The target is a ParB/Sulfiredoxin domain-containing protein from Leotiomycetes, possibly a single domain of it.

Target sequence: MQQSRAQNEDSMLEEQRRLKYKGTARICLDVLFFRQDQPREYSKRQADFLVDCFQKEGCHRVPFCNYVPAIINQENLDAALERLGRTADDLLTNDEVPDYPLLEFPTGFHLECLHGRHRIEAGREFLHPGEDWWTVYLYLADLNVDLKTCLVEEYANEEKPSDGEIYYKMRRYHFQRNFSFEMRWKALL

Starting minibinder: GREPVTLSELFEVYPEIRENVEASGISDESFEELEEAFEEYFGNADVETDDEFDELFEDFVKEAAERLGMSPTEIFGWFQSDDVYDFIQANR

The two are predicted to dock like this:
Amino acid sequence: MQQSRAQNEDSMLEEQRRLKYKGTARICLDVLFFRQDQPREYSKRQADFLVDCFQKEGCHRVPFCNYVPAIINQENLDAALERLGRTADDLLTNDEVPDYPLLEFPTGFHLECLHGRHRIEAGREFLHPGEDWWTVYLYLADLNVDLKTCLVEEYANEEKPSDGEIYYKMRRYHFQRNFSFEMRWKALL
Amino acid sequence: GREPVTLSELFEVYPEIRENVEASGISDESFEELEEAFEEYFGNADVETDDEFDELFEDFVKEAAERLGMSPTEIFGWFQSDDVYDFIQANR
């Protein structure tokens, strides 16, 4: 194993995540969305597995492992905080029982989640109105031209990407040290 | 691939999964059980369909939960199933 090289890359990745991490908040389930990834589609079976688990033991959203990561641009985050009379520091807590604020957004706004689709869909099925939120890690989206174009394409339900487009996306995510998304695009080759 | 994949290799590619497991505070003994379960289910996995993967992943989650004495939803939450799927497919 190439231990020192892998450790250095891992440390750099974690530092980038910390620099982009803006805090944690509660987000209504209807705000959350997931881009359609290929070759693997959403698995209703796995969502049903989770619903069954929730029915037996409850839908526990407090454990860190159940939080879902999402990206948001700074302008939308600032607007949501201002509406609540809160500051960015209010999203950063070390409390043992954290009381994360529920951020509100304009009608039709959606927040892209990076992972956790099965948990969110299971939550949509299991949770009642008034309880239909999830705990979300918020990361700053880099809204340079390439990232903004990628988000718009995902909303438009793109055609199947070409090999050239797949390679370009893989390289972009690798450079951004987002190896999860790099591997997702690589799987389409 | 020709070599069995390991939990450590998954952590290198998907460090957020490592972070989830480490944050849980499980004992060294439980971590060893998790490693053994992961290698048993995914080390040499050759899944052809999404349904095959889903069944394998569900079985892994239940087994790991039983061995560690933990909730299946906590184990599921540690492992981003799409990331595990992508990892297994990329190591073919």
């Amino acid at each position: 194993m190439q231990q020192s090289r892998a450790q250095n890359e891992d440390s750099m990745l974690e530092e980038q995540r910390r620099l982009k991490y803006k805090g944690t908040a509660r987000i209504c389930l209807d705000v959350l969305f997931f881009r359609q990834d290929q070759p693997r589609e959403y698995s209703k079976r796995q969502a049903d597995f989770l619903v069954d688990c929730f029915q037996k033991e409850g839908c526990h959203r407090v454990p860190f492992c159940n939080y879902v990561p999402a990206i948001i641009n700074q302008e939308n985050l600032d607007a949501a905080l201002e509406r609540l009379g809160r500051t960015a520091d209010d999203l950063l807590t070390n409390d043992e029982v954290p009381d994360y604020p529920l951020l509100e957004f304009p009608t039709g706004f959606h927040l892209e989640c990076l992972h956790g689709r099965h948990r969110i869909e299971a939550g949509r099925e299991f949770l009642h109105p008034g309880e239909d939120w999830w705990t979300v890690y918020l990361y700053l989206a880099d809204l340079n031209v390439d990232l903004k174009t990628c988000l718009v394409e995902e909303y438009a339900n793109e055609e199947k990407p070409s090999d050239g487009e797949i390679y370009y996306k893989m390289r972009r995510y690798h450079f951004q040290r987002n190896f999860s998304f790099e591997m997702r695009w690589k799987a389409l080759l | 691939g020709r070599e069995p994949v390991t939990l450590s290799e998954l952590f290198e590619v998907y460090p957020e999964i490592r972070e989830n497991v480490e944050a849980s505070g499980i004992s060294d003994e439980s971590f060893e059980e998790l490693e053994e379960a992961f290698e048993e289910y995914f080390g040499n996995a050759d899944v052809e369909t999404d349904d095959e993967f889903d069944e394998l992943f569900e079985d892994f989650v239940k087994e790991a939960a039983e061995r560690l004495g933990m909730s299946p939803t906590e184990i599921f939450g540690w492992f981003q199933s799409d990331d595990v799927y992508d990892f297994i497919q990329a190591n073919r």

All structures and changes in binding described here were predicted by computation, and none was observed experimentally.

The first variant carried the binder mutation N20->L, and the modelled interaction got stronger. N20, in helix 2, had made no lasting contact with the target, whereas leucine packed against the target's F64 and C65, and the pose shifted. Covering this hydrophobic patch with a nonpolar side chain probably explained the gain. The variant became the running best.

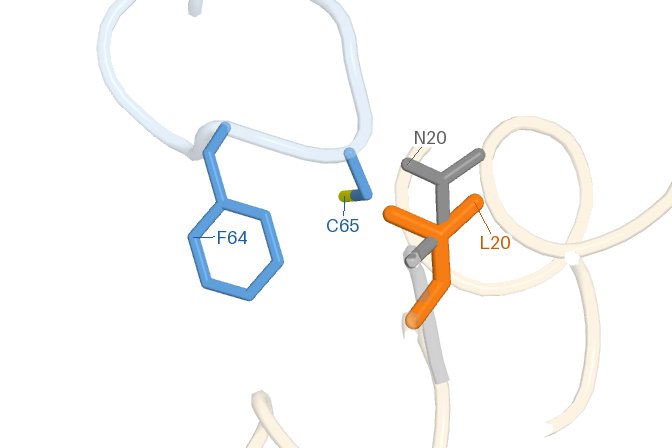
N20->L beside target F64 and C65, with the old side chain in gray, the new one in orange and target residues in blue. Only one of the repeated predictions is pictured each time, with dashes for its possible hydrogen bonds; the description keeps to bonds found in a majority of the models.

D54->S in helix 4, combined with Y85->D in helix 6, underperformed the running best in silico. D54 had hydrogen-bonded to target S43 and Q46, while serine, in a shifted pose, only lay against target R45. Aspartate at 85 gave up the tyrosine's packing on target R40. Either loss could have been responsible, and both mutations were dropped.

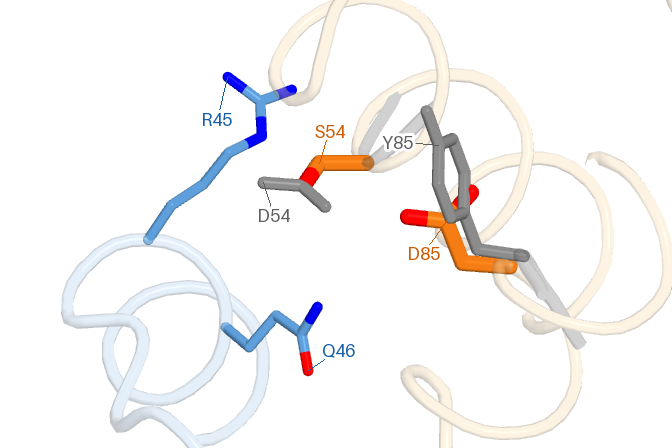
D54->S and Y85->D with target R45 and Q46, the old binder superposed on the new pose.

With E74->P and D82->E, the modelled interaction got far weaker. E74 had rested against target C65, and D82 had formed a salt bridge with target R40. The variant could not be placed reliably on the target, so its contacts were unknown. Proline may have disrupted helix 5, but its effect could not be separated from that of the longer acid at 82. Neither was kept.

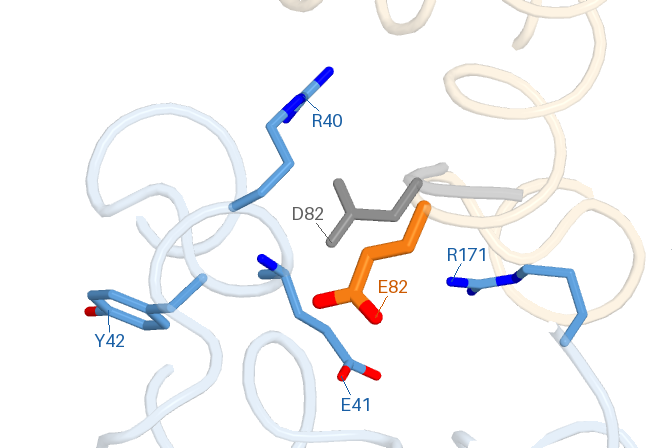
D82->E near target R40, E41, Y42 and R171, the variant superposed on the earlier design's pose.

The pair L20->M and D54->Y was level with the running best by the score. Methionine covered target F64 and C65 as leucine had. Tyrosine packed against target S43 and Q46 in place of hydrogen bonding, and binder D86 gained a salt bridge with target R40. Both positions seemed to allow some variety, although opposing effects could have cancelled. The running best stayed.

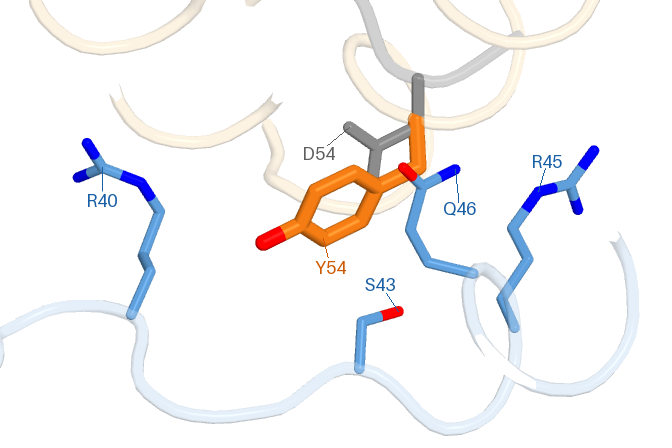
D54->Y among target R40, S43, R45 and Q46.

V13->A together with L20->N was inferior by the score and was discarded. Position 13, in helix 1, had no persistent target contact with either side chain. The restored asparagine only grazed target F64 and no longer packed on C65. Since this undid the first variant's mutation, it was the likelier cause.

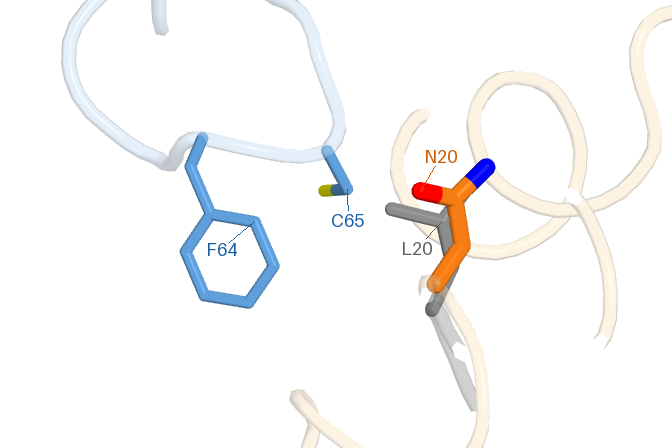
L20->N next to target F64 and C65.

K62->R and A90->T left the modelled interaction about as strong as before. Arginine, in helix 4, kept the lysine's packing on target F49 and added a salt bridge with target D52, but it also approached the positive target K56, so attraction and repulsion may have balanced. Position 90 remained out of steady contact. The pose shifted and binder E74 met target P63, but the mutations were not carried forward.

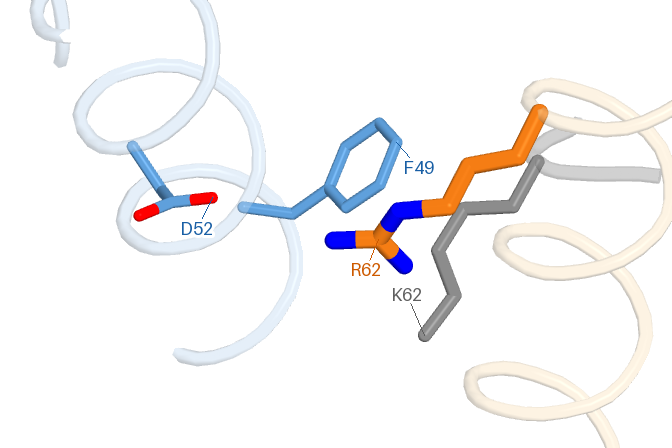
K62->R with target F49 and D52.

The variant with T73->F and S81->Y underperformed by a wide margin in silico. T73, in helix 5, had sat against target C53 and F54, and S81, in helix 6, had hydrogen-bonded to target Q46. No dependable binding pose emerged. Aromatic rings may have been too bulky for one or both sites, and the small residues were retained.

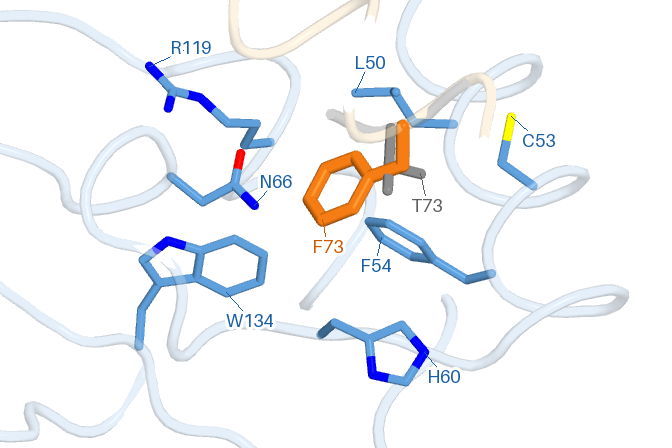
T73->F amid target L50, C53, F54, H60, N66, R119 and W134.

Q80->D, in the loop before helix 6, outperformed the running best in silico. Glutamine had leaned on target H115, whereas aspartate hydrogen-bonded to H115 and to the backbone of target G116. Nearby, binder S81 gained a hydrogen bond to target H118 and binder D82 a salt bridge with target R117, while binder W78 lost its packing on target C65. A short, negative hydrogen-bond acceptor apparently suited this stretch rich in histidine and arginine. D80 joined L20 in the running best.

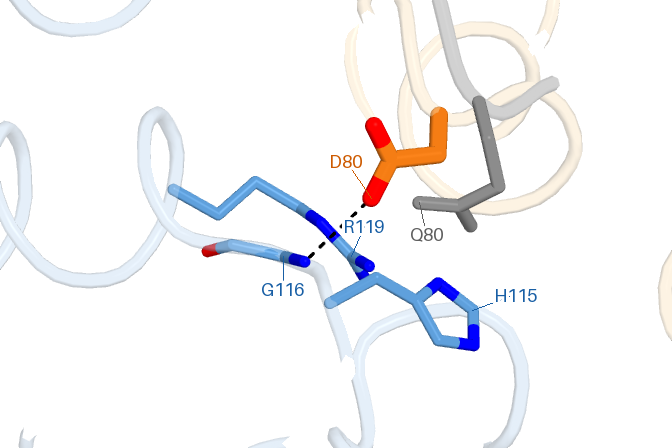
Q80->D with target H115, G116 and R119.

P72->R and W78->I, both in helix 5, made a variant that was superior by the score. Arginine preserved the proline's packing on target C53 and added a backbone hydrogen bond to target E57, despite lying near the like-charged target K56. Isoleucine, like tryptophan, only brushed target C65. Binder T73 also gained a backbone bond to E57, D80 paired with target R119 and L20 gained packing on C65, while S71 and S81 lost their bonds to E57 and H118. Replacing proline frees a backbone NH, which may have helped the start of the helix engage E57, though neither mutation was tested alone. Both entered the running best.

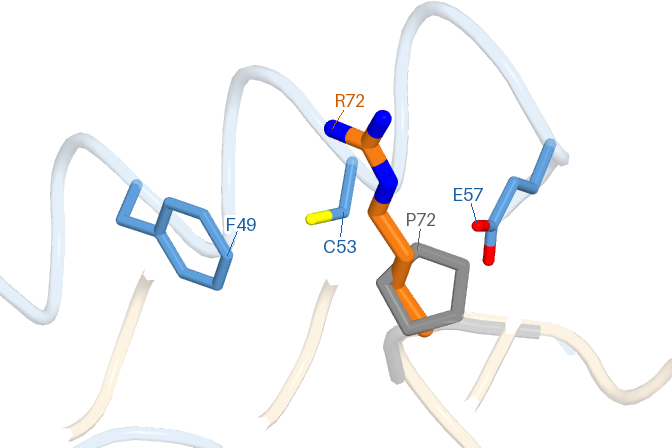
P72->R beside target F49, C53 and E57.

D54->E made no appreciable difference in silico. Glutamate maintained the salt bridge with target R40 and the hydrogen bond to target S43, but lost the bond to Q46 and the packing on R45. Binder S81 picked up a hydrogen bond to R40. The site appeared to accept either acid, and D54 stayed.

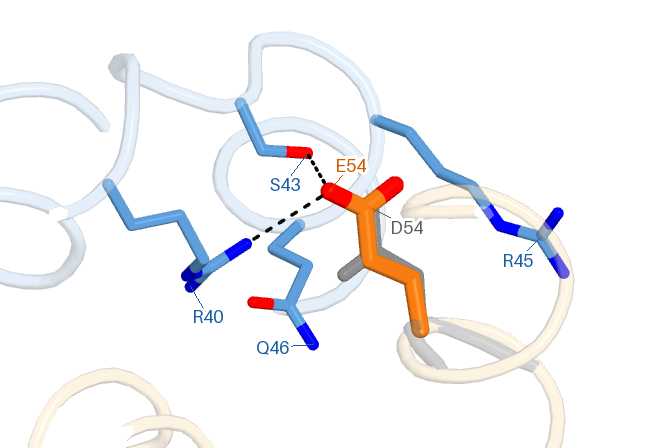
D54->E with target R40, S43, R45 and Q46, the old binder overlaid on the new pose.

By the score, I78->T was neither superior nor inferior. Both side chains made only glancing contact with target C65, which suggested that little depended on this position. The pose moved and binder E74 lost its packing on C65 without evident cost. The running best kept I78.

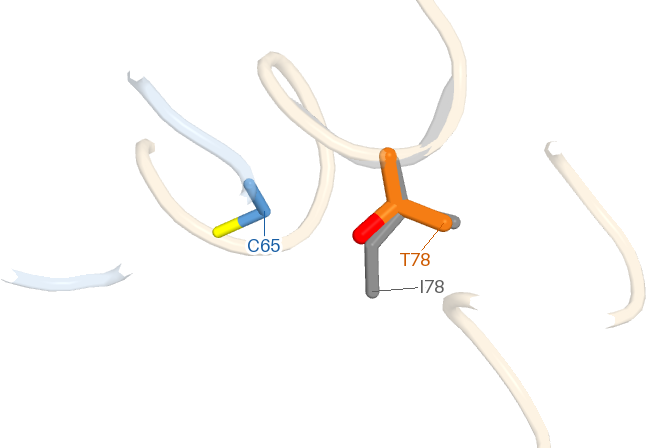
I78->T near target C65, the old binder overlaid on the new pose.

After L20->G, the modelled interaction got weaker. Leucine had covered target F64 and C65, whereas glycine, in a shifted pose, scarcely reached F64. Glycine can also destabilize a helix, but the simplest reading, consistent with the asparagine and methionine variants, was that this patch called for a sizeable hydrophobic side chain. L20 was retained.

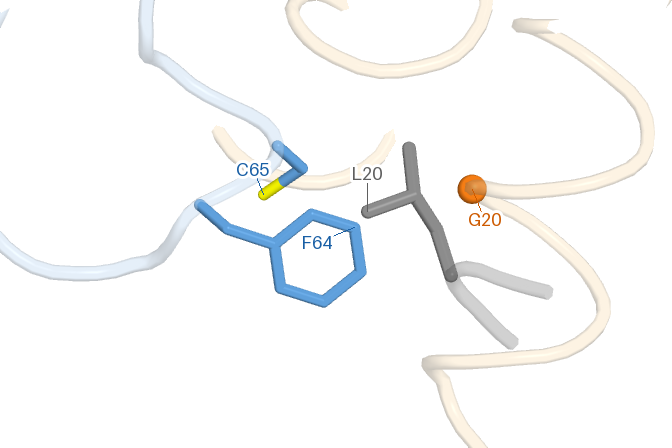
L20->G facing target F64 and C65.

E58->I in helix 4, with S71->L in the following loop, outperformed the running best in silico. Isoleucine gave up the glutamate's salt bridge with target R45 but still packed on R45 and F49. Leucine lay against target E57, which serine had hardly reached. As the pose shifted, binder D50 gained packing and a salt bridge with target R40, D82 lost its bridge to R40, and R72 settled against F49. Better nonpolar packing may have outweighed the lost charge pairing, though the credit could not be divided. This variant became the running best.

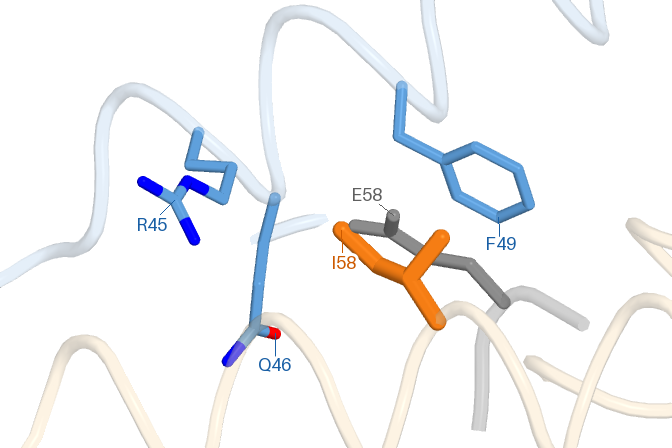
E58->I with target R45, Q46 and F49.

E16->R with T73->S was inferior by the score. Position 16, in helix 2, merely exchanged a faint contact with target E154 for faint ones with target Y137 and Y155. Serine kept the threonine's packing on target F54 and its hydrogen bonds to E57, so the direct contacts did not explain the result. The shifted pose may have mattered: binder D82 regained its bridge to target R40, but R72 lost a salt bridge with E57, F76 its packing on target R119, and D80 its bond to target G116. Both mutations were dropped.

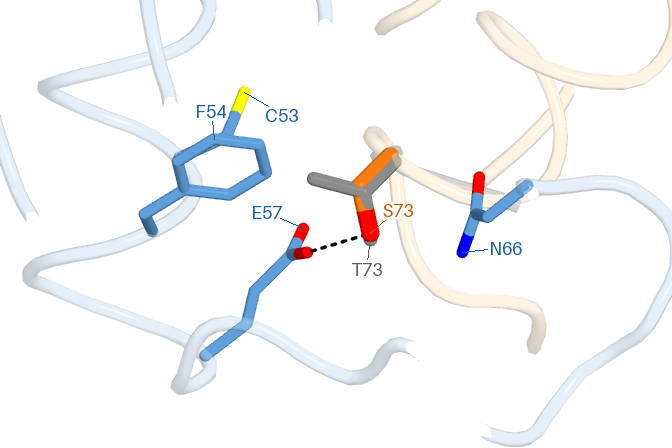
T73->S among target C53, F54, E57 and N66.

A23->V and D86->Q performed on a par with the running best in silico. Alanine, in helix 2, had packed on target F64, yet the larger valine only skimmed it after the pose shifted. Glutamine, in helix 6, rested on target P39 as aspartate had, suggesting that the charge there mattered little. Neither was adopted.

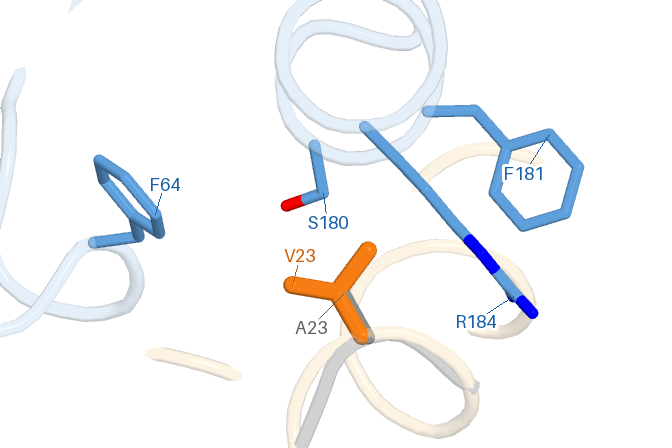
A23->V with target F64, S180, F181 and R184, the old binder superposed on the new pose.

The best design overall carried N20->L, E58->I, S71->L, P72->R, W78->I and Q80->D. It was far superior to the starting binder by the score, and its interface was predicted with confidence.

Final sequence: GREPVTLSELFEVYPEIRELVEASGISDESFEELEEAFEEYFGNADVETDDEFDELFIDFVKEAAERLGMLRTEIFGIFDSDDVYDFIQANR

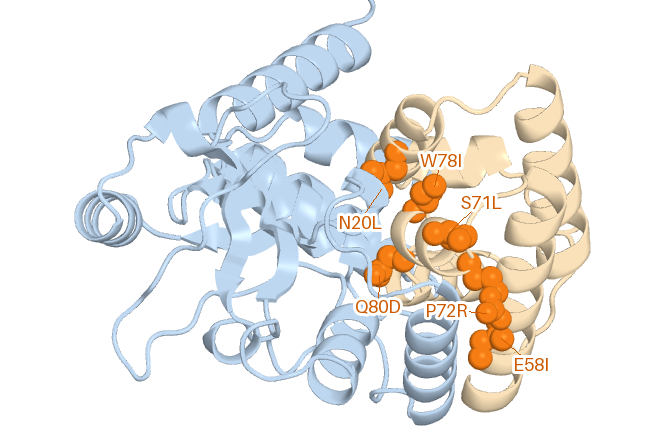
The whole final complex, with the target in pale blue, the binder in pale orange and side chains that differ from the start as orange spheres.

Against this target, the predictions favored a sizeable hydrophobic residue at binder position 20, such as leucine or apparently methionine, to cover target F64. They also favored a short acid at 80, facing target H115 and G116. These were the preferences best supported by single mutations.

In the centre of the modelled interface, binder I58, V61, K62, R72 and F76 gathered around target F49, with the aromatic F76 also reaching L50, H118 and R119. Binder L71, R72 and T73 engaged target E57 through packing, hydrogen bonds and a salt bridge. Along the target's basic edge, binder acids D50 and D54 paired with R40 and D82 with R117, while Y85 lay against P39 and R40. Position 54 tolerated glutamate and, in a paired change, tyrosine, and position 78 accepted threonine.

The predictions argued against glycine or asparagine at 20. They also disfavored serine at 54 with aspartate at 85, and arginine at 16 with serine at 73. The combinations most to avoid were proline at 74 with glutamate at 82, and aromatic rings at both 73 and 81, although in each pair the blame could not be assigned to one mutation.